A binder at this site has to cover a largely helical patch of nonpolar side chains while also accommodating the acidic and basic groups mixed in with them. The target is a lipoprotein from Morganellaceae, possibly just one domain of it, and the binder is a 116-residue nanobody (VHH). Every structure and every effect on binding described here is a computational prediction, not a measurement.

Target sequence: MNKKALYFIGAVIALSGCSYKNEFSGVDKSHCDTIYNEFKTSFDSADACIDENLSKLYNAGTNQELLEVIYHKCRKDLNTSNKAYLHSIYCKMAQDNNESYFTINESISAQTEYEYLNRIEQDTKHEILEKIMKYRSEK

Starting nanobody: QLQLVESGGGLVQAGGSLRLSCTASGSSSKMGWFRQGPGKEREFVAVIFVRIGISYYVDSVKGRFTISRDNAKNTLYLQMNSLKSEDTAVYYCAAARSYFGDWDYWGKGTRVTVSS

Computed backbone of the complex, before any changes:
Amino acid sequence: MNKKALYFIGAVIALSGCSYKNEFSGVDKSHCDTIYNEFKTSFDSADACIDENLSKLYNAGTNQELLEVIYHKCRKDLNTSNKAYLHSIYCKMAQDNNESYFTINESISAQTEYEYLNRIEQDTKHEILEKIMKYRSEK
Amino acid sequence: QLQLVESGGGLVQAGGSLRLSCTASGSSSKMGWFRQGPGKEREFVAVIFVRIGISYYVDSVKGRFTISRDNAKNTLYLQMNSLKSEDTAVYYCAAARSYFGDWDYWGKGTRVTVSS
Repeated sequence: MNKKALYFIGAVIALSGCSYKNEFSGVDKSHCDTIYNEFKTSFDSADACIDENLSKLYNAGTNQELLEVIYHKCRKDLNTSNKAYLHSIYCKMAQDNNESYFTINESISAQTEYEYLNRIEQDTKHEILEKIMKYRSEK
Repeated sequence: QLQLVESGGGLVQAGGSLRLSCTASGSSSKMGWFRQGPGKEREFVAVIFVRIGISYYVDSVKGRFTISRDNAKNTLYLQMNSLKSEDTAVYYCAAARSYFGDWDYWGKGTRVTVSS
């Protein structure tokens, strides 16, 4: 399987097919399961928003222009999804390091978290851009 | 089956530096370093989440160790500076196919000895 299947914002979907076990362990299991569920829910909402706008707007503008329009229209769900995704990563860091999620979260400054969210946003934009290109090629 | 091969271990004096390498036979979503010191349990050292480039370290190595990856060579590095005797361990490269998955793939380890 090539890296393209792992690039989806729904990396959860592709990874669900490969690794469906997204259960956290340790003292923070309940909290981290809640965060991960928030990610899944907001991701599904963002994906639905993207699909709806892509179907309405696909036939005009460059791929990059369409990406920016779709991202703007779906910003609320995308921002929620990106943040919950990041905090799910914090949960996995805590588990791997035998630490509490709260210890990890407190150790990360607001500036550092902002930088992490920007990296995730760029990755998300890349995935949406690929989705746009595929959709247009099938039309 | 992902295969991981570490190299770069050796004997070094306290205060010195060493760079570990781990060559992977394929892609993965996260890669990391663990270590096991004499008479101790294996412990986490560092992780990099490959696509987004986020890295995280155990407190005892923050500021001294740097995890990095060369995508073209599919190679993970651990730059270890200001080494201390407590850093003496067998260092293991590990990988997982998913950010949220368990560490399923392990190298055989490379020995680092820090003399005082």

Numbering runs sequentially along each chain and follows no antibody scheme. Each variant is built on and compared with the reference, meaning the best design so far, which is initially the starting nanobody.

K30R makes predicted binding much stronger. The binder's K30 forms a salt bridge with target D96 while sitting close to the like charge of target K92. Arginine keeps both relationships and also packs against K92. Its flat guanidinium group spreads the charge out, which may make a neighbouring lysine easier to tolerate. The pose shifts too: binder F49, R51 and Y56 gain packing on target K92, D123 and E99, respectively. Binder D59 is no longer near the like charge of target E99, although binder D102 gives up its salt bridge to target K92. The benefit may therefore be spread across the interface. This variant becomes the reference.

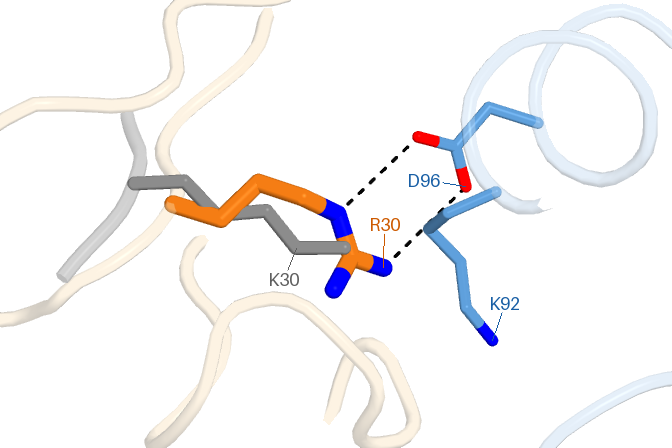
K30R beside target K92 and D96, with the old side chain in gray, the new one in orange and target residues in blue. Here and below, any dashes link polar atoms that lie close in one sampled model; the text counts only contacts that most of the models share.

With W103F, predicted binding is about the same. The binder's tryptophan both packs against target D96 and hydrogen-bonds to it. Phenylalanine has no side-chain donor and retains only the packing, which suggests that an aromatic ring does most of what is needed here. The reference keeps W103.

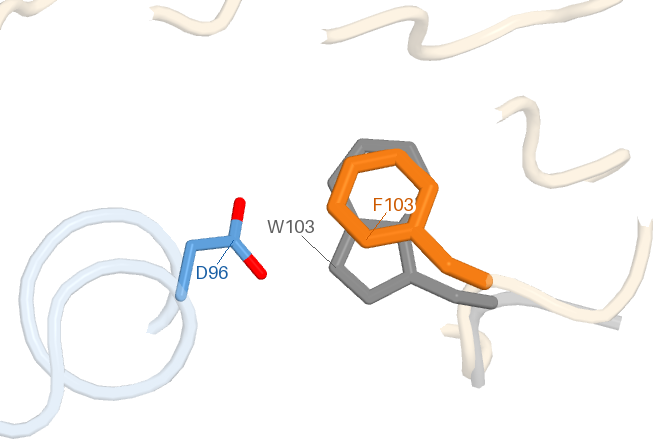
W103F next to target D96.

The pair I54V+S98I weakens predicted binding. Binder I54 rests against target Y116, and valine keeps that contact while adding target M93. Binder S98 only grazes target G10 and Y20, whereas isoleucine packs against Y20. These added contacts do not explain the decline, and this variant alone cannot assign it to either change. Neither is kept.

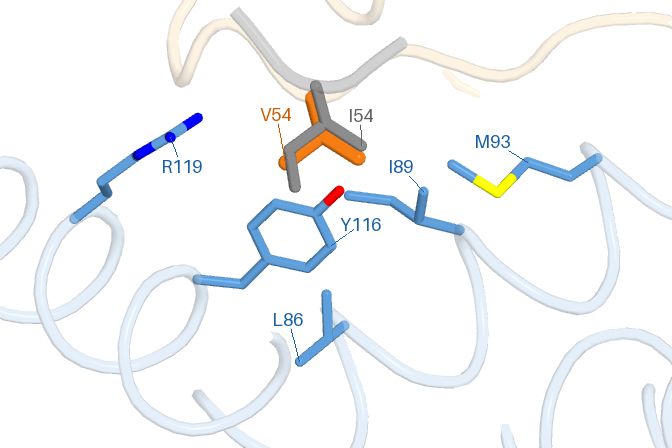
I54V among target L86, I89, M93, Y116 and R119.

G101A leaves predicted binding essentially unchanged. The binder's glycine lightly brushes target K92, and alanine makes similarly faint contact with target Y20, N22 and K92. There seems to be room for a methyl group, but no snug pocket to reward it. G101 stays.

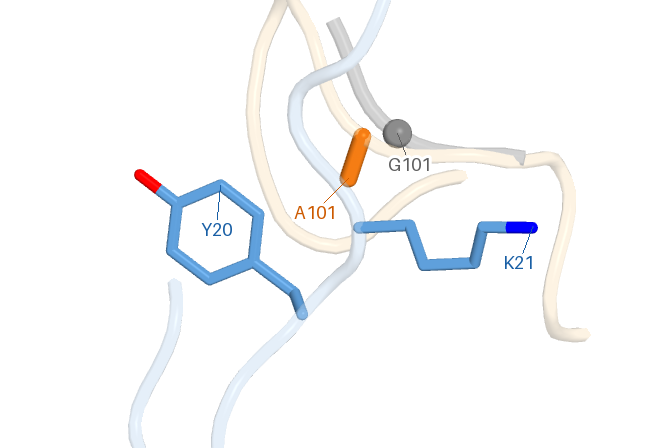
G101A near target Y20 and K21.

Predicted binding is much weaker with V47H. Binder V47 hardly reaches target D96, while histidine packs against it and forms a hydrogen bond. However, the pose shifts, binder W103 loses both its packing and its hydrogen bond to D96, and binder F100 loses its backbone hydrogen bond to target K92. The larger ring probably gains its contact by displacing groups that were already well placed. A new hydrogen bond has to be weighed against what it disturbs, and V47 is retained.

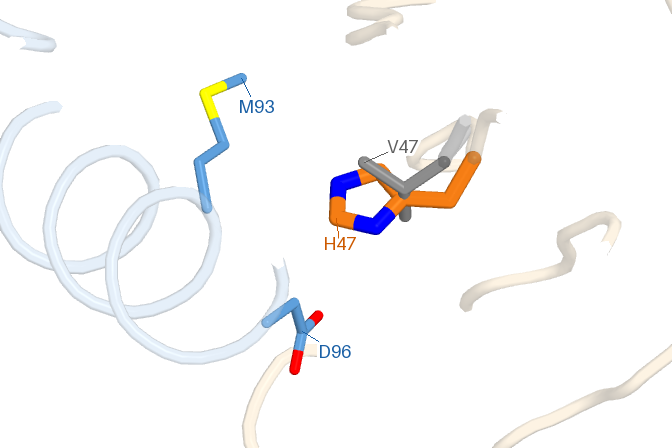
V47H alongside target M93 and D96.

I54V on its own gives weaker predicted binding. As before, the binder's valine contacts target M93 and Y116, where isoleucine contacts Y116. This change is thus enough to cause a decline without S98I. The contacts give no clear reason, though isoleucine's extra carbon may fill the space against the tyrosine ring more closely. The reference still carries I54.

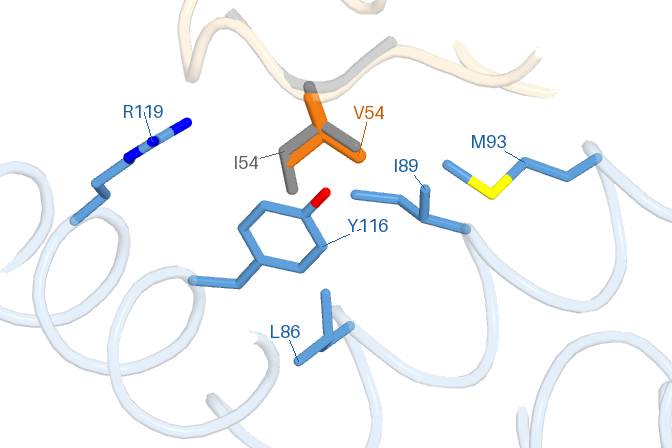
I54V with target M93 and Y116, along with L86, I89 and R119.

S98E makes no appreciable difference to predicted binding. Glutamate turns the binder serine's glancing contact with target G10 and Y20 into packing on Y20, and binder Y99 gains a hydrogen bond to target Y85. The cost of partly removing water from these polar groups may cancel what the contacts provide. The change is not carried forward.

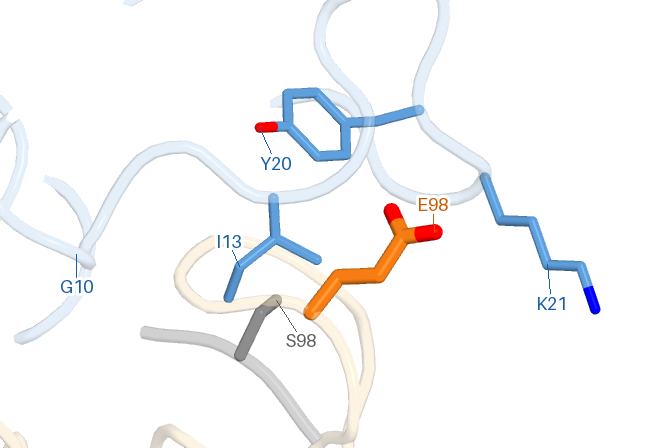
S98E near target G10, I13, Y20 and K21.

With Y99P, predicted binding is stronger. The binder's tyrosine packs against target I9, Y85 and I89, while proline only skims target Y85 and K92, so direct contacts do not account for the gain. Proline restricts backbone motion, and one possibility is that it holds the loop in a shape that suits the neighbouring binder residue, F100. P99 joins R30 in the reference.

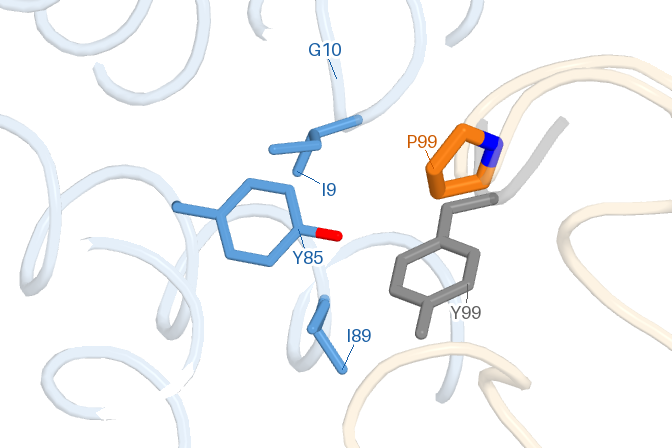
Y99P beside target I9, G10, Y85 and I89.

Predicted binding holds steady with I52N. Binder I52 packs against target I120. Asparagine loses that contact but makes a backbone hydrogen bond to target R119, and binder I54 picks up packing on target I89. This looks like a roughly even trade, and the reference is unchanged.

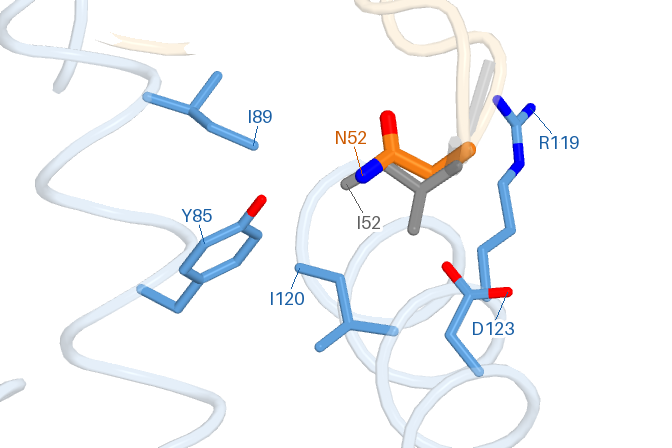
I52N among target Y85, I89, R119, I120 and D123.

F49M+D102Q has little net effect on predicted binding. The ring of binder F49 lies against target I89, K92 and M93, and methionine retains only I89. Binder D102 has no consistent partner in the reference, whereas glutamine packs against target E23. Meanwhile, binder V47 and I54 both gain contact with target M93. These additions may make up for the missing ring, but the effects of the two changes cannot be separated. Neither is adopted.

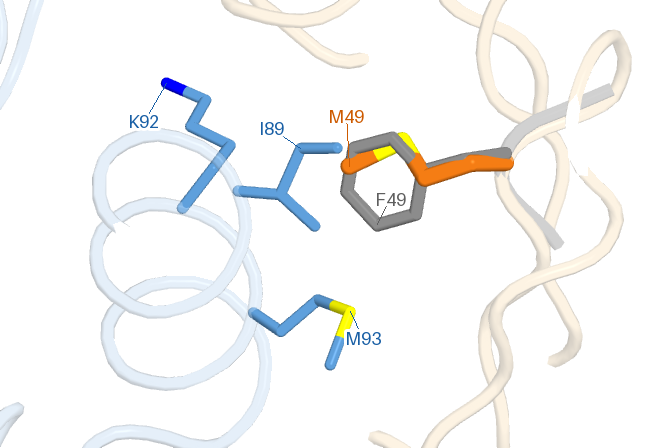
F49M next to target I89, K92 and M93.

R30N results in weaker predicted binding. The short, neutral asparagine makes no lasting contact with the target, so the binder loses the salt bridge to target D96 and the packing on target K92. The backbone hydrogen bond to K92 also passes from binder F100 to G101. Removing the like charge beside K92 apparently does not repay these losses. Together with K30R, this suggests that the position benefits from reach, positive charge and a broad packing surface. R30 remains.

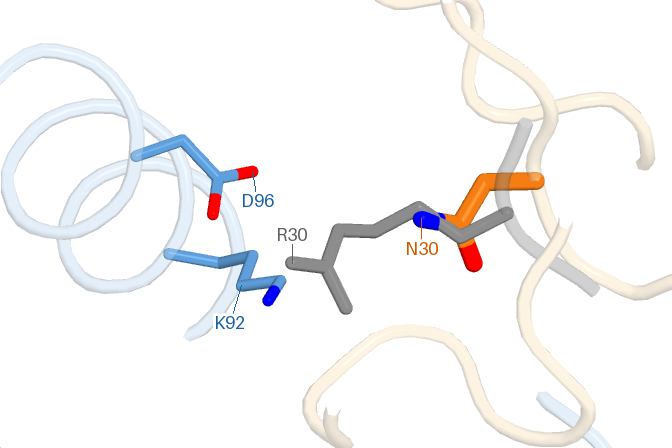
R30N with target K92 and D96.

For F100R, predicted binding is far weaker. Binder F100 nestles among target F24, Y36, Y85, S88, I89 and K92, and makes a backbone hydrogen bond to K92. Arginine keeps only the contact with Y36, and the pose shifts. A pocket lined largely by aromatic and aliphatic groups, with a lysine alongside, is probably a poor place for a positive charge that needs water or an acidic partner. The reference keeps F100.

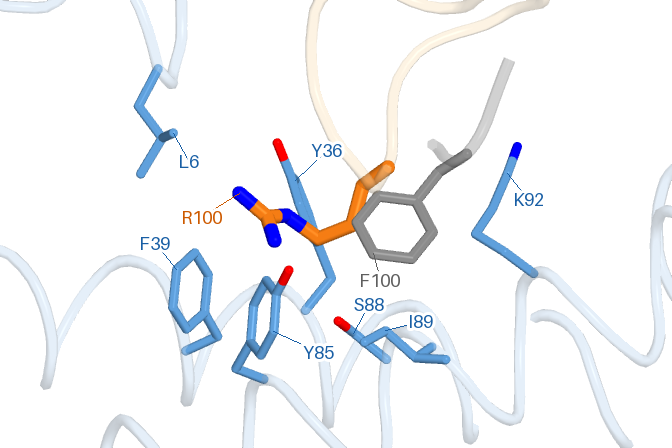
F100R amid target residues including Y36, Y85, S88, I89 and K92.

Y56M weakens predicted binding substantially. Binder Y56 spans target M93, N97, E99 and I104 and hydrogen-bonds to E99, while methionine contacts only M93. Elsewhere, binder I52 gains packing on target R119 and binder F100 loses it on target F24. Tyrosine seems suited to this mixed surface because it offers a rigid ring to the nonpolar groups and a hydroxyl to the acid, a combination methionine lacks. Y56 is retained.

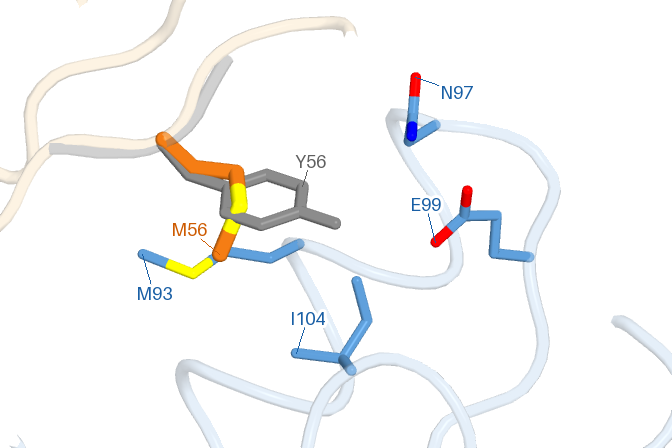
Y56M beside target M93, N97, E99 and I104.

Combining R51T+W103V gives much weaker predicted binding. Binder R51 packs against and forms salt bridges with target D123 and E127, all of which threonine exchanges for a contact with target L6. At binder position 103, valine loses the packing and hydrogen bond to target D96. In addition, binder D59 comes near the like charge of target E99 and binder Y56 stops packing on E99, although binder G101 gains a backbone hydrogen bond to target K92. Losing the salt bridges and losing the aromatic ring could both be costly, but their shares are unknown. Both changes are dropped.

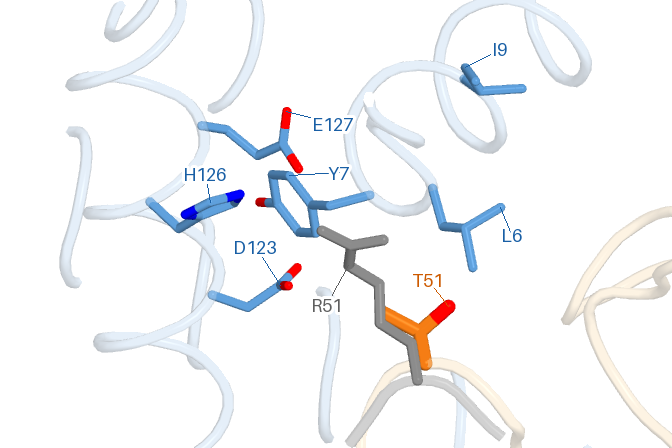
R51T with target L6, Y7, I9, D123, H126 and E127.

S29G+I52L strengthens predicted binding. Binder position 29 has no consistent target contact as either serine or glycine. At binder position 52, isoleucine packs only on target I120, while leucine also reaches target Y85, R119 and D123 and makes a backbone hydrogen bond to R119. Binder I54 gains target I89 as well. That hydrogen bond and the I89 contact also appear with I52N, without a net benefit, so the wider packing of leucine, which branches farther from the backbone, is a plausible contributor. Glycine could also help by freeing the backbone, and neither change is tested alone. Both enter the reference.

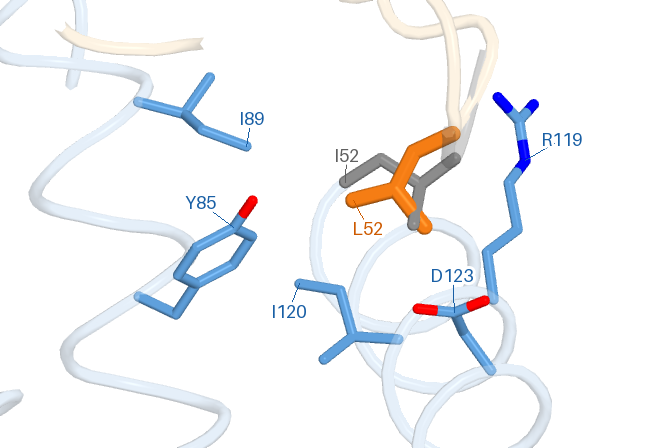
I52L among target Y85, I89, R119, I120 and D123.

The best design overall is S29G+K30R+I52L+Y99P. Its predicted binding is much stronger than that of the starting nanobody, and its interface is modelled with confidence.

Final nanobody: QLQLVESGGGLVQAGGSLRLSCTASGSSGRMGWFRQGPGKEREFVAVIFVRLGISYYVDSVKGRFTISRDNAKNTLYLQMNSLKSEDTAVYYCAAARSPFGDWDYWGKGTRVTVSS

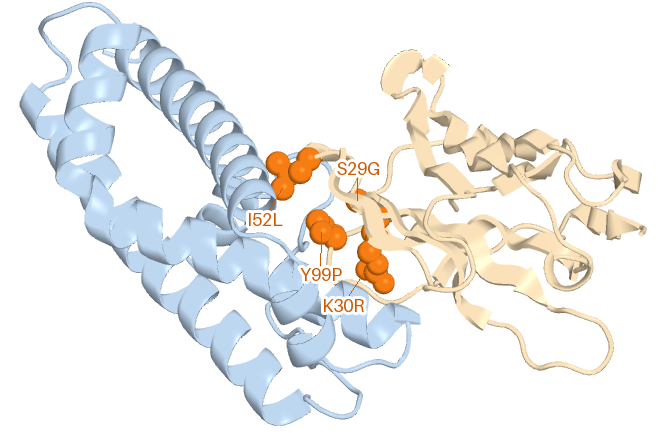
The whole final complex, with the target in pale blue, the binder in pale orange and side chains that differ from the start as orange spheres.

Against this target, the predictions favor aromatic anchors supported by well-placed arginines. Binder F100 fills the pocket around target Y36, Y85 and I89, and binder Y56 supplies both ring packing and a hydrogen bond to target E99. Arginine is the best residue tried at binder position 30, where it pairs with target D96 and lies against target K92. Binder R51, facing target D123 and E127, and an aromatic residue at binder position 103 also look worth keeping, although the evidence comes from removing them together. Either tryptophan or phenylalanine serves at 103.

Around those anchors, the predictions favor a binder with isoleucine at 54, proline at 99, and leucine at 52 together with glycine at 29. Extra contact from binder positions 98 and 101 brings no evident gain. They argue against placing a positive charge at 100, replacing the tyrosine at 56 with a flexible nonpolar chain, shortening the side chains at 30 or 54, or putting a bulky polar group at 47, where it appears to compete with binder W103 for target D96.